# Designing a minibinder against an SCP2 domain-containing protein

The target is an SCP2 domain-containing protein from Candidatus Yanofskybacteria, possibly just one domain of it: MILVIKIQRQSVTLRLKDGPKSVGETTLTINRGFDTVLITALDKLLRRNKLKKLFLNRVHILGKMKPEAVLGRVLTVFAEALNL

The starting design is a helical minibinder of 94 residues: SEEELIKEIKKILKRIEEEIKELLKKLSELPKESFEEREEKKELIRNAAKILKWVVKIIKERIKEIKDEKEAKALKRAADNLENEIKAIIKAVQ

Backbone model:
Amino acid sequence: MILVIKIQRQSVTLRLKDGPKSVGETTLTINRGFDTVLITALDKLLRRNKLKKLFLNRVHILGKMKPEAVLGRVLTVFAEALNL
Amino acid sequence: SEEELIKEIKKILKRIEEEIKELLKKLSELPKESFEEREEKKELIRNAAKILKWVVKIIKERIKEIKDEKEAKALKRAADNLENEIKAIIKAVQ
Repeated sequence: MILVIKIQRQSVTLRLKDGPKSVGETTLTINRGFDTVLITALDKLLRRNKLKKLFLNRVHILGKMKPEAVLGRVLTVFAEALNL
Repeated sequence: SEEELIKEIKKILKRIEEEIKELLKKLSELPKESFEEREEKKELIRNAAKILKWVVKIIKERIKEIKDEKEAKALKRAADNLENEIKAIIKAVQ
């Protein structure tokens, strides 16, 4: 099971994949309180698919992150922590 | 292996430290002339810092799995120090 974090200009898409198949997806607007929105959405996505964190094999970052995009770099660190 | 976990945690703690330095730089460069531009950049810093706080929380849970007491204590102290710096940034952009 793979979590894909797709970073776009004003949004982040969380997609849960089982092999080639997308089994869940949600798109989040980058706005006030984004940290809480992100964690809540991730938890919901995993619970709806009856998954615990330990069933994730890999977390991928997709999309174009500008070098000055602090949120993109921080989301990359977040993905690395989830991959521990 | 526990050695690999320790190595990966150290790597991520270093990345967090680097991102904290970048946030502090952005905080020092906040525009003074435009209230709207200043508030927009403060919100960006706030979001990034709060996500880093979650990262430290995730790392602290993994540190609890480390059996080497000397290594675990050192890693927890490093994580606590970074968390304190992150909290200070969040306070500064309130």

The site is largely helical. One stretch of the target supplies Phe34, Leu38 and Ile39, and another Val70, Val74, Val77, Phe78 and Ala81. Around this hydrophobic surface lie the charged Arg32, Asp35, Arg73 and Glu80, with Leu84 at the end of the chain. The binder meets the site with its first and second helices. All structures and outcomes here are model predictions, untested by experiment.

## The second helix and the surface around target Phe78

In the starting design, binder Trp54 rests on target Ile39, while binder Arg62 lies against target Leu84 and hydrogen-bonds to its backbone. Were the binder to carry Trp54Phe/Arg62Asn, how would it fare? It is predicted to be on par with the start, so neither mutation is kept. Phe54 touches both Ile39 and Phe78 on the target, and Asn62 stays against Leu84 without the hydrogen bond. That bond seems dispensable, unless the new ring contact offsets its loss.

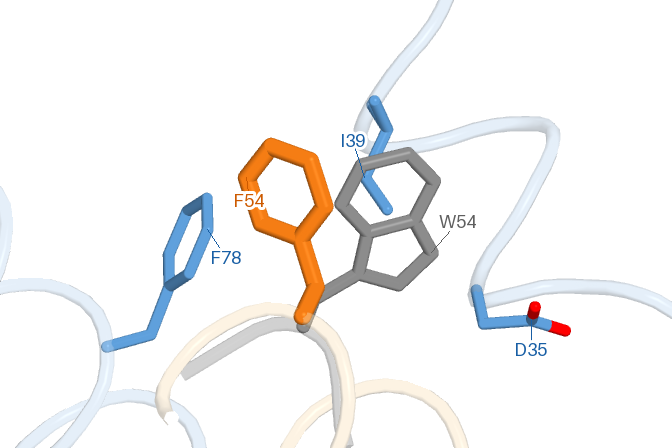
Trp54Phe beside target Asp35, Ile39 and Phe78, with the old side chain gray, the new one orange and the target's residues blue. Here and below, any dashes link polar atoms that lie close in one sampled model; the text goes by what most predictions agree on, which may be fewer bonds.

Binder Arg15, on the first helix, touches target Val77 and forms a salt bridge with Glu80, and binder Ile58 sits on target Phe78 and Ala81. Does Arg15Asp/Ile58Phe weaken or strengthen the grip? Neither: the modelled grip is essentially unchanged, and the start remains the best design so far. Asp15 puts a negative charge near Glu80, but binder Lys11 takes over the salt bridge, perhaps softening the cost. Phe58 lies against target Lys53, Ala81 and Leu82.

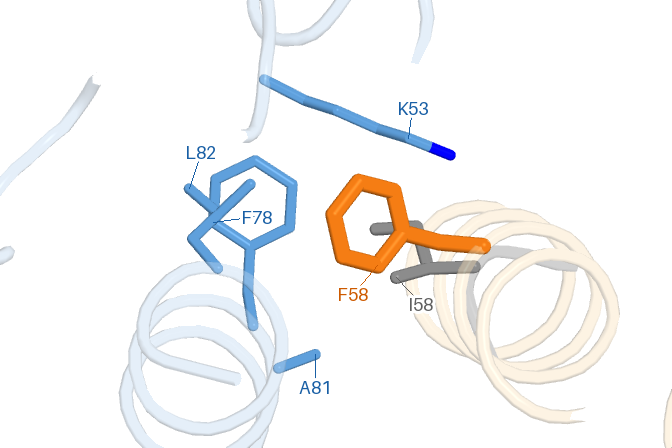
Ile58Phe with target Lys53, Phe78, Ala81 and Leu82.

Can Ile58Val, which shortens that same side chain over target Phe78 and Ala81, out-bind the starting design? No, it ties in the prediction and is set aside. Val58 only grazes Ala81, while binder Trp54 now reaches Phe78. A neighbor can apparently cover for lost packing here.

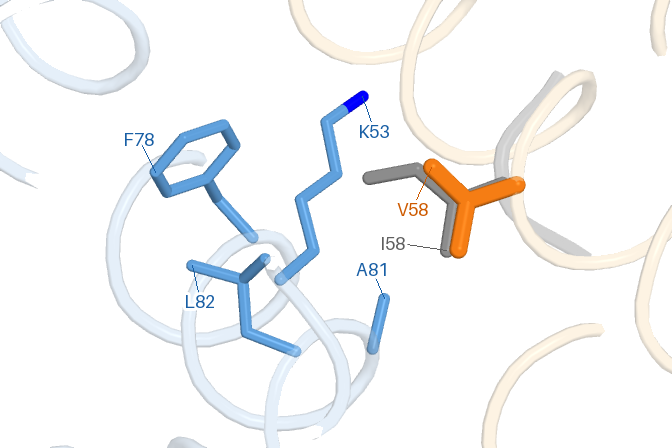
Ile58Val with target Lys53, Phe78, Ala81 and Leu82.

Binder Ala48 lightly touches target Val70, Leu71 and Val74, and binder Ile51 nestles among target Phe34, Asp35, Leu38, Val74 and Phe78. Is binding impaired by Ala48Phe/Ile51Asn? Yes, predicted binding is severely impaired, and the mutant is dropped. The model finds no reliable placement for it, so its contacts are unknown. A ring at 48 may not fit, and a polar amide at 51 would shed water with few partners to bond to. Either mutation could be responsible.

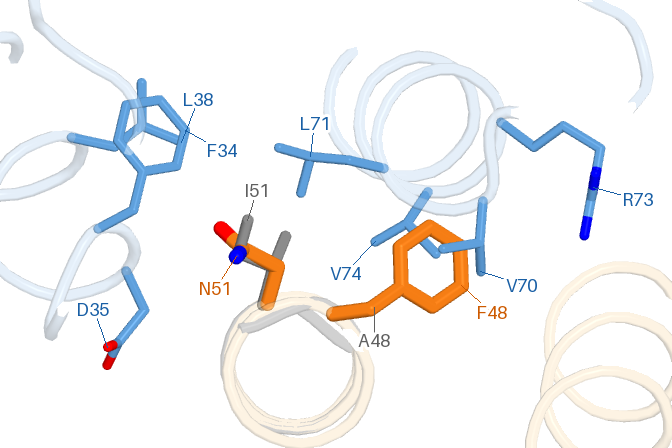
Ala48Phe/Ile51Asn laid onto the earlier design's pose, with target Phe34, Asp35, Leu38, Val70, Leu71 and Val74.

## The charged rim and its hydrophobic neighbors

Binder Arg15 still touches target Val77 and pairs with Glu80, and binder Leu44 just brushes target Leu71. Does Arg15Ser/Leu44Glu compromise binding? No, it is a predicted improvement and becomes the best design so far. Ser15 keeps the Val77 contact without the salt bridge, and Glu44 has no lasting contact with the target. The contacts do not explain the gain, and neither mutation can be credited alone.

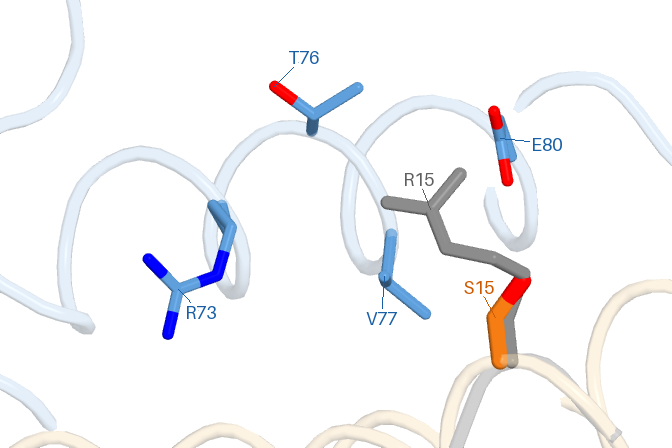
Arg15Ser with target Arg73, Thr76, Val77 and Glu80.

Binder Val55 lies against target Val77 and Phe78. How would the binder fare with Val55Ile? Its computed binding is level with the best design so far, and valine stays. Ile55 meets the same residues, suggesting that the extra carbon fits but finds nothing more to cover.

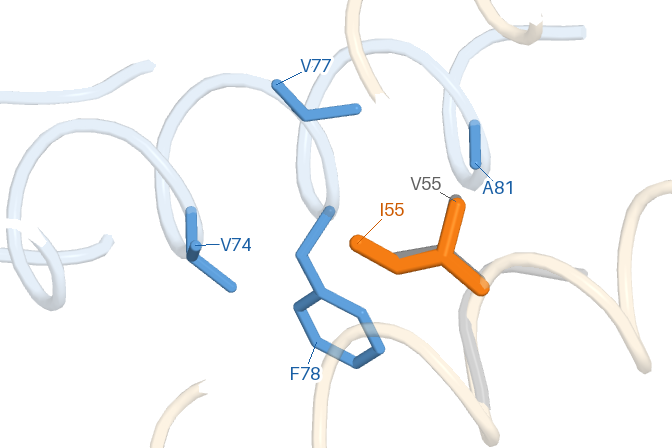
Val55Ile with target Val74, Val77, Phe78 and Ala81.

On the first helix, binder Ser15 touches target Val77 and binder Lys26 rests on target Val70. Does Ser15Trp/Lys26Arg loosen or tighten the hold? The predicted hold is much the same, so the pair is not adopted. Trp15 spreads over target Thr76, Val77 and Glu80. Arg26 leaves Val70 to hydrogen-bond with the backbone of target Glu68, coming near the like-charged Arg73, which gains a salt bridge to binder Glu22. More contact along this rim need not mean a better design.

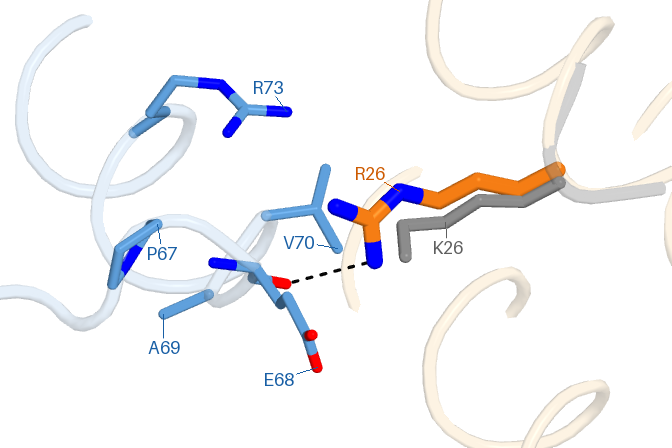
Lys26Arg with target Pro67, Glu68, Ala69, Val70 and Arg73.

## Around target Asp35 and the Asn31 loop

Binder Lys50, on the second helix, leans on target Asp35. Can the Lys50Gly mutant out-bind the best design so far? Yes, the model says it can, and Gly50 is carried forward. Glycine hardly touches Asp35, but binder Asn47 gains a hydrogen bond to the backbone of target Gly33 and binder Glu44 meets target Val70, while binder Leu5 loses target Leu84. Glycine usually destabilizes a helix, yet removing the long side chain may let this one settle closer to the target's loop.

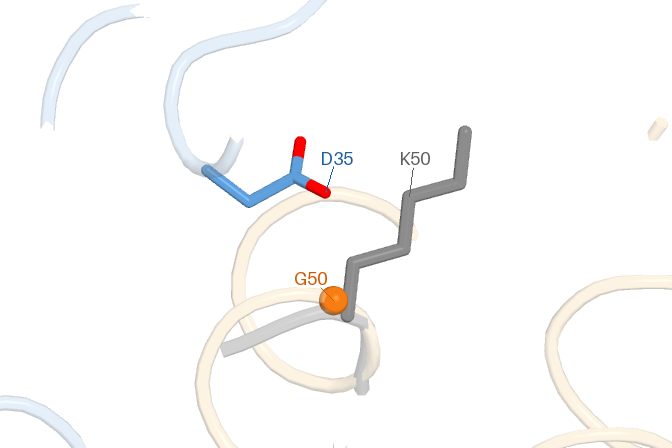
Lys50Gly beside target Asp35.

Binder Glu43 lies against target Arg32 and hydrogen-bonds to its backbone, and binder Trp54 rests on target Ile39. Binder Lys11 and Glu65 have no stable contact with the target. Does binding suffer with Lys11Arg/Glu43Ser/Trp54Tyr/Glu65Ile? Not at all; it is predicted to be enhanced, and this mutant becomes the best design so far. Arg11 forms a salt bridge with target Glu80, and Tyr54 spans Ile39 and Phe78. Ser43 only skims Asn31 and Arg32, and Ile65 stays clear of the target. Binder Arg46, which began near the like-charged Arg32, now pairs with Asp35. Better charge pairing and ring packing are plausible reasons, though no single mutation is isolated.

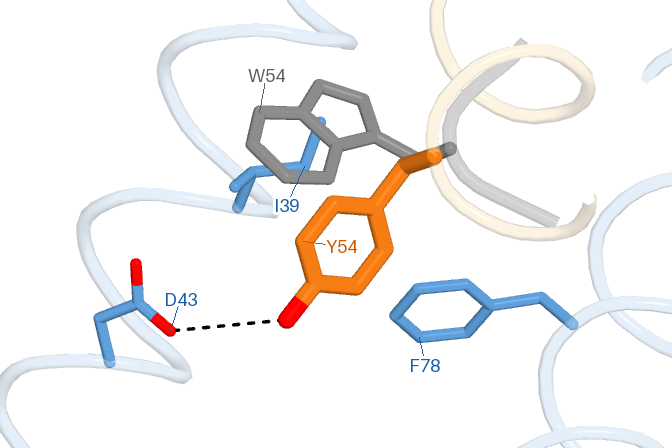
Trp54Tyr with target Ile39, Asp43 and Phe78.

## The hydrophobic center and its borders

Binder Glu19 touches target Arg73 and Val74 and forms a salt bridge with the arginine, while binder Ile51 fills its place among target Phe34, Asp35, Leu38, Val74 and Phe78. Does Glu19Trp/Ile51Trp compromise binding? Yes, it heavily compromises predicted binding and is discarded. Trp19 keeps its neighbors but cannot form the salt bridge. The binder shifts, Trp51 ends up against target Leu42, Lys53 and Phe78, and the Arg46 bridge to Asp35 and the Asn47 bond to Asn31 disappear. Tryptophan is probably too large for the isoleucine's space, although the lost charge at 19 may contribute.

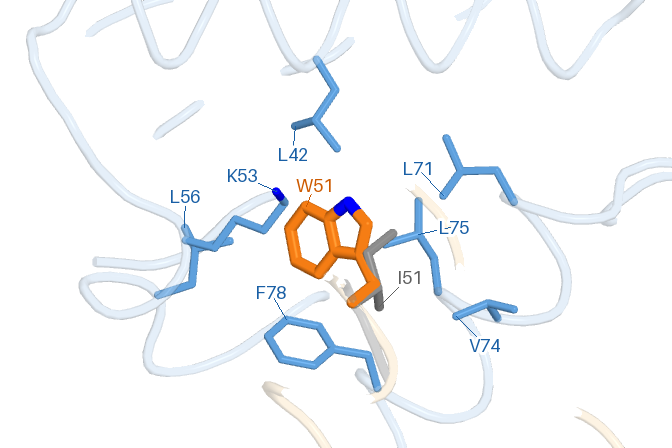
Ile51Trp, with the old binder laid onto the new pose, among target Leu42, Lys53, Val74, Leu75 and Phe78.

Binder Ser43 skims target Asn31 and Arg32, and binder Ile58 now sits on target Ala81 and Leu82. Were the binder to carry Ser43Thr/Ile58Thr, how would it compare? It is expected to bind about as well as the best design so far, which stands. Thr43 rests on Arg32. Thr58 keeps Ala81 and, along with binder Tyr54, hydrogen-bonds to target Lys53. Position 58 seems to lie on a border where either polar or nonpolar contact will do.

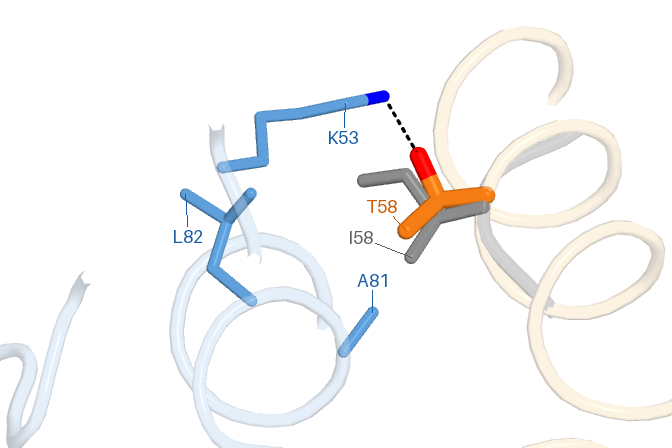
Ile58Thr with target Lys53, Ala81 and Leu82.

Binder Ile16, on the first helix, grazes target Val77. Does Ile16Asp weaken or strengthen the grip? Neither, by the model's estimate, and isoleucine is retained. Asp16 touches Val77 just as lightly, and binder Ser15 returns to that valine. So marginal a contact may explain why even a charge is tolerated.

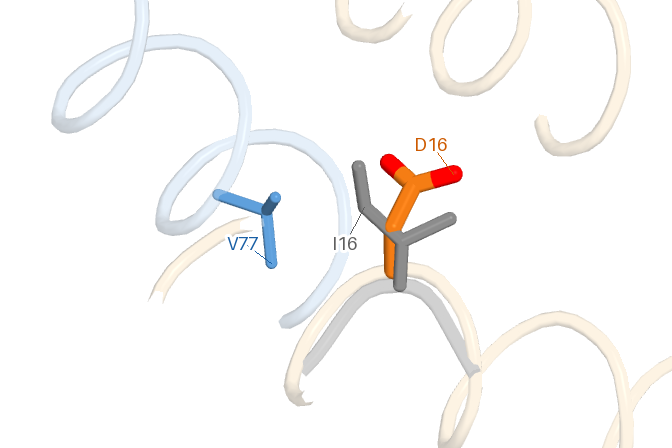
Ile16Asp beside target Val77.

Binder Ser43 lies at the edge of target Asn31 and Arg32, and binder Arg46 pairs with target Asp35. Binder Glu69 and Ala74, on the third helix, make no regular contact with the target. Can Ser43Asn/Arg46Lys/Glu69Lys/Ala74Glu out-bind the best design so far? No, it is a computed tie and goes no further. Asn43 rests on Arg32, Lys46 preserves the salt bridge, and the third-helix positions remain away from the target. Either positive side chain appears to serve at 46.

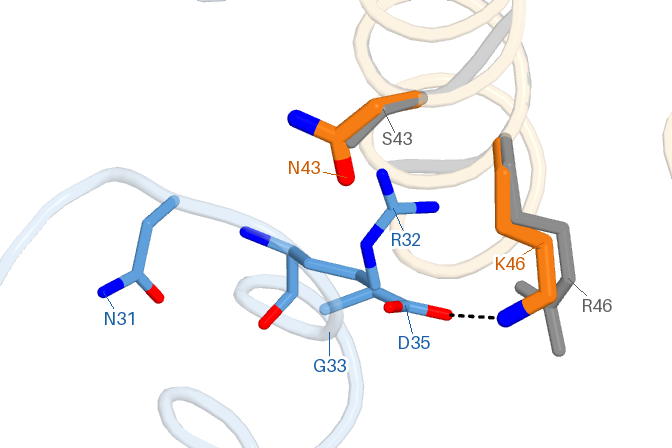
Ser43Asn and Arg46Lys with target Asn31, Arg32, Gly33 and Asp35.

## Target Ile39, Phe78 and Leu84

On the first helix, binder Glu8 brushes target Leu84 and binder Lys26 rests on target Val70. On the second, Tyr54 covers target Ile39 and Phe78, and Val55 meets target Val77, Phe78 and Ala81. Is binding impaired by Glu8Asp/Lys26Gln/Tyr54Leu/Val55Ile? Yes, it is impaired in the prediction, and the mutant is rejected. Asp8 still brushes Leu84, Gln26 only grazes Glu68 and Val70, and Ile55 loses Ala81. Leu54 touches Asp35 and Ile39 but misses Phe78. Since Val55Ile was neutral earlier, the lost ring is a reasonable suspect, though this mutant cannot establish it.

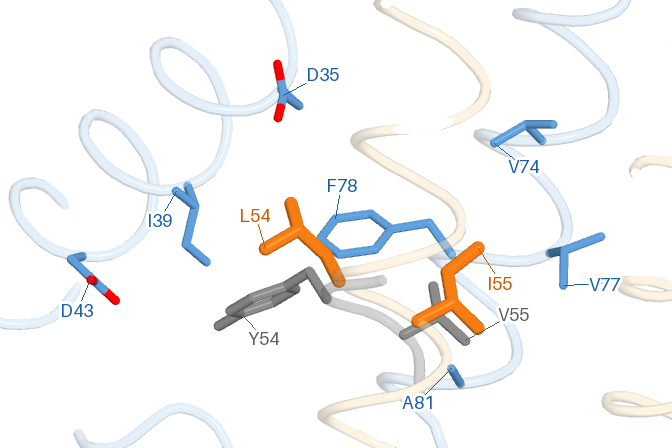
Tyr54Leu and Val55Ile with target Asp35, Ile39, Val77, Phe78 and Ala81.

Binder Leu5 lies against target Leu84. Does Leu5Ile compromise binding? No, it is modelled to match the best design so far, and leucine stays. Ile5 loses steady contact, while binder Glu8 moves against Leu84. Other binder residues also surround this leucine, which probably makes position 5 expendable.

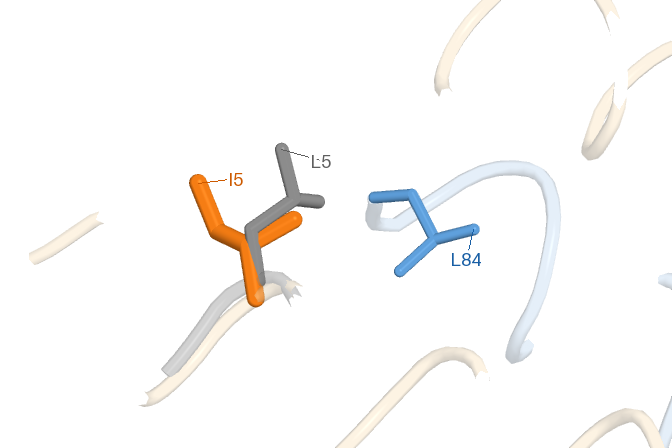
Leu5Ile beside target Leu84.

How would the binder fare with Tyr54Leu alone, replacing the ring that covers target Ile39 and Phe78? Its predicted binding is weaker than that of the best design so far, so tyrosine stays. Leu54 touches Asp35, Ile39 and, this time, Phe78, while binder Val55 loses Ala81. Merely reaching Phe78 is therefore not enough, and a broad aromatic face probably fits this surface better. This mutation could also account for the decline in the earlier mutant containing it.

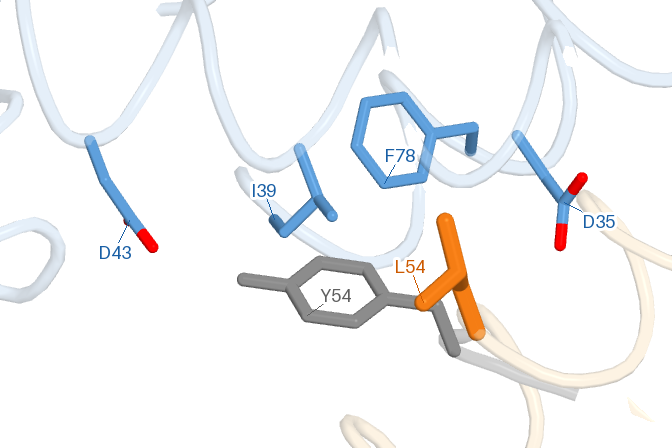
Tyr54Leu with target Asp35, Ile39, Asp43 and Phe78.

## What this target wants from a binder

The best design overall carries Lys11Arg/Arg15Ser/Glu43Ser/Leu44Glu/Lys50Gly/Trp54Tyr/Glu65Ile. Its modelled interface is confident, and it is predicted to bind far better than the start.

Its sequence is: SEEELIKEIKRILKSIEEEIKELLKKLSELPKESFEEREEKKSEIRNAAGILKYVVKIIKERIKIIKDEKEAKALKRAADNLENEIKAIIKAVQ

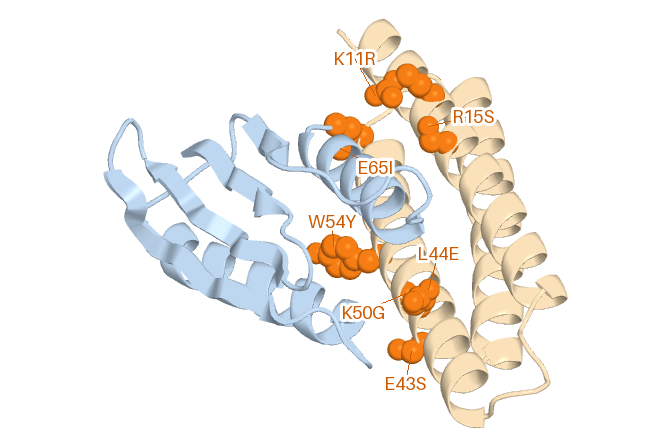
The whole final complex, with the target pale blue, the binder pale orange and the side chains that differ from the start as orange spheres.

The predictions favor a hydrophobic center on the binder's second helix. Ile51 sits among target Phe34, Leu38, Val74 and Phe78, flanked by a small Ala48, by Leu52, and by valine or isoleucine at 55. Position 54 favors an aromatic ring over target Ile39 and Phe78. Glycine is preferred to lysine at 50, near where binder Asn47 bonds to the target's backbone at Asn31, Gly33 and Phe34.

Around this center, the favored design pairs binder Arg11 with target Glu80, Glu19 with Arg73, and a positive residue at 46 with Asp35, though none of these bridges is tested alone. On the first helix, binder Ile9 and Ile12 cover target Leu84, and Leu23 covers Val70. Binder positions 5, 16, 43 and 58 look tolerant.

The models argue against leucine at 54. They argue most strongly against a polar or very bulky residue at 51, with the caution that those mutants also carry a large ring at 48 or 19.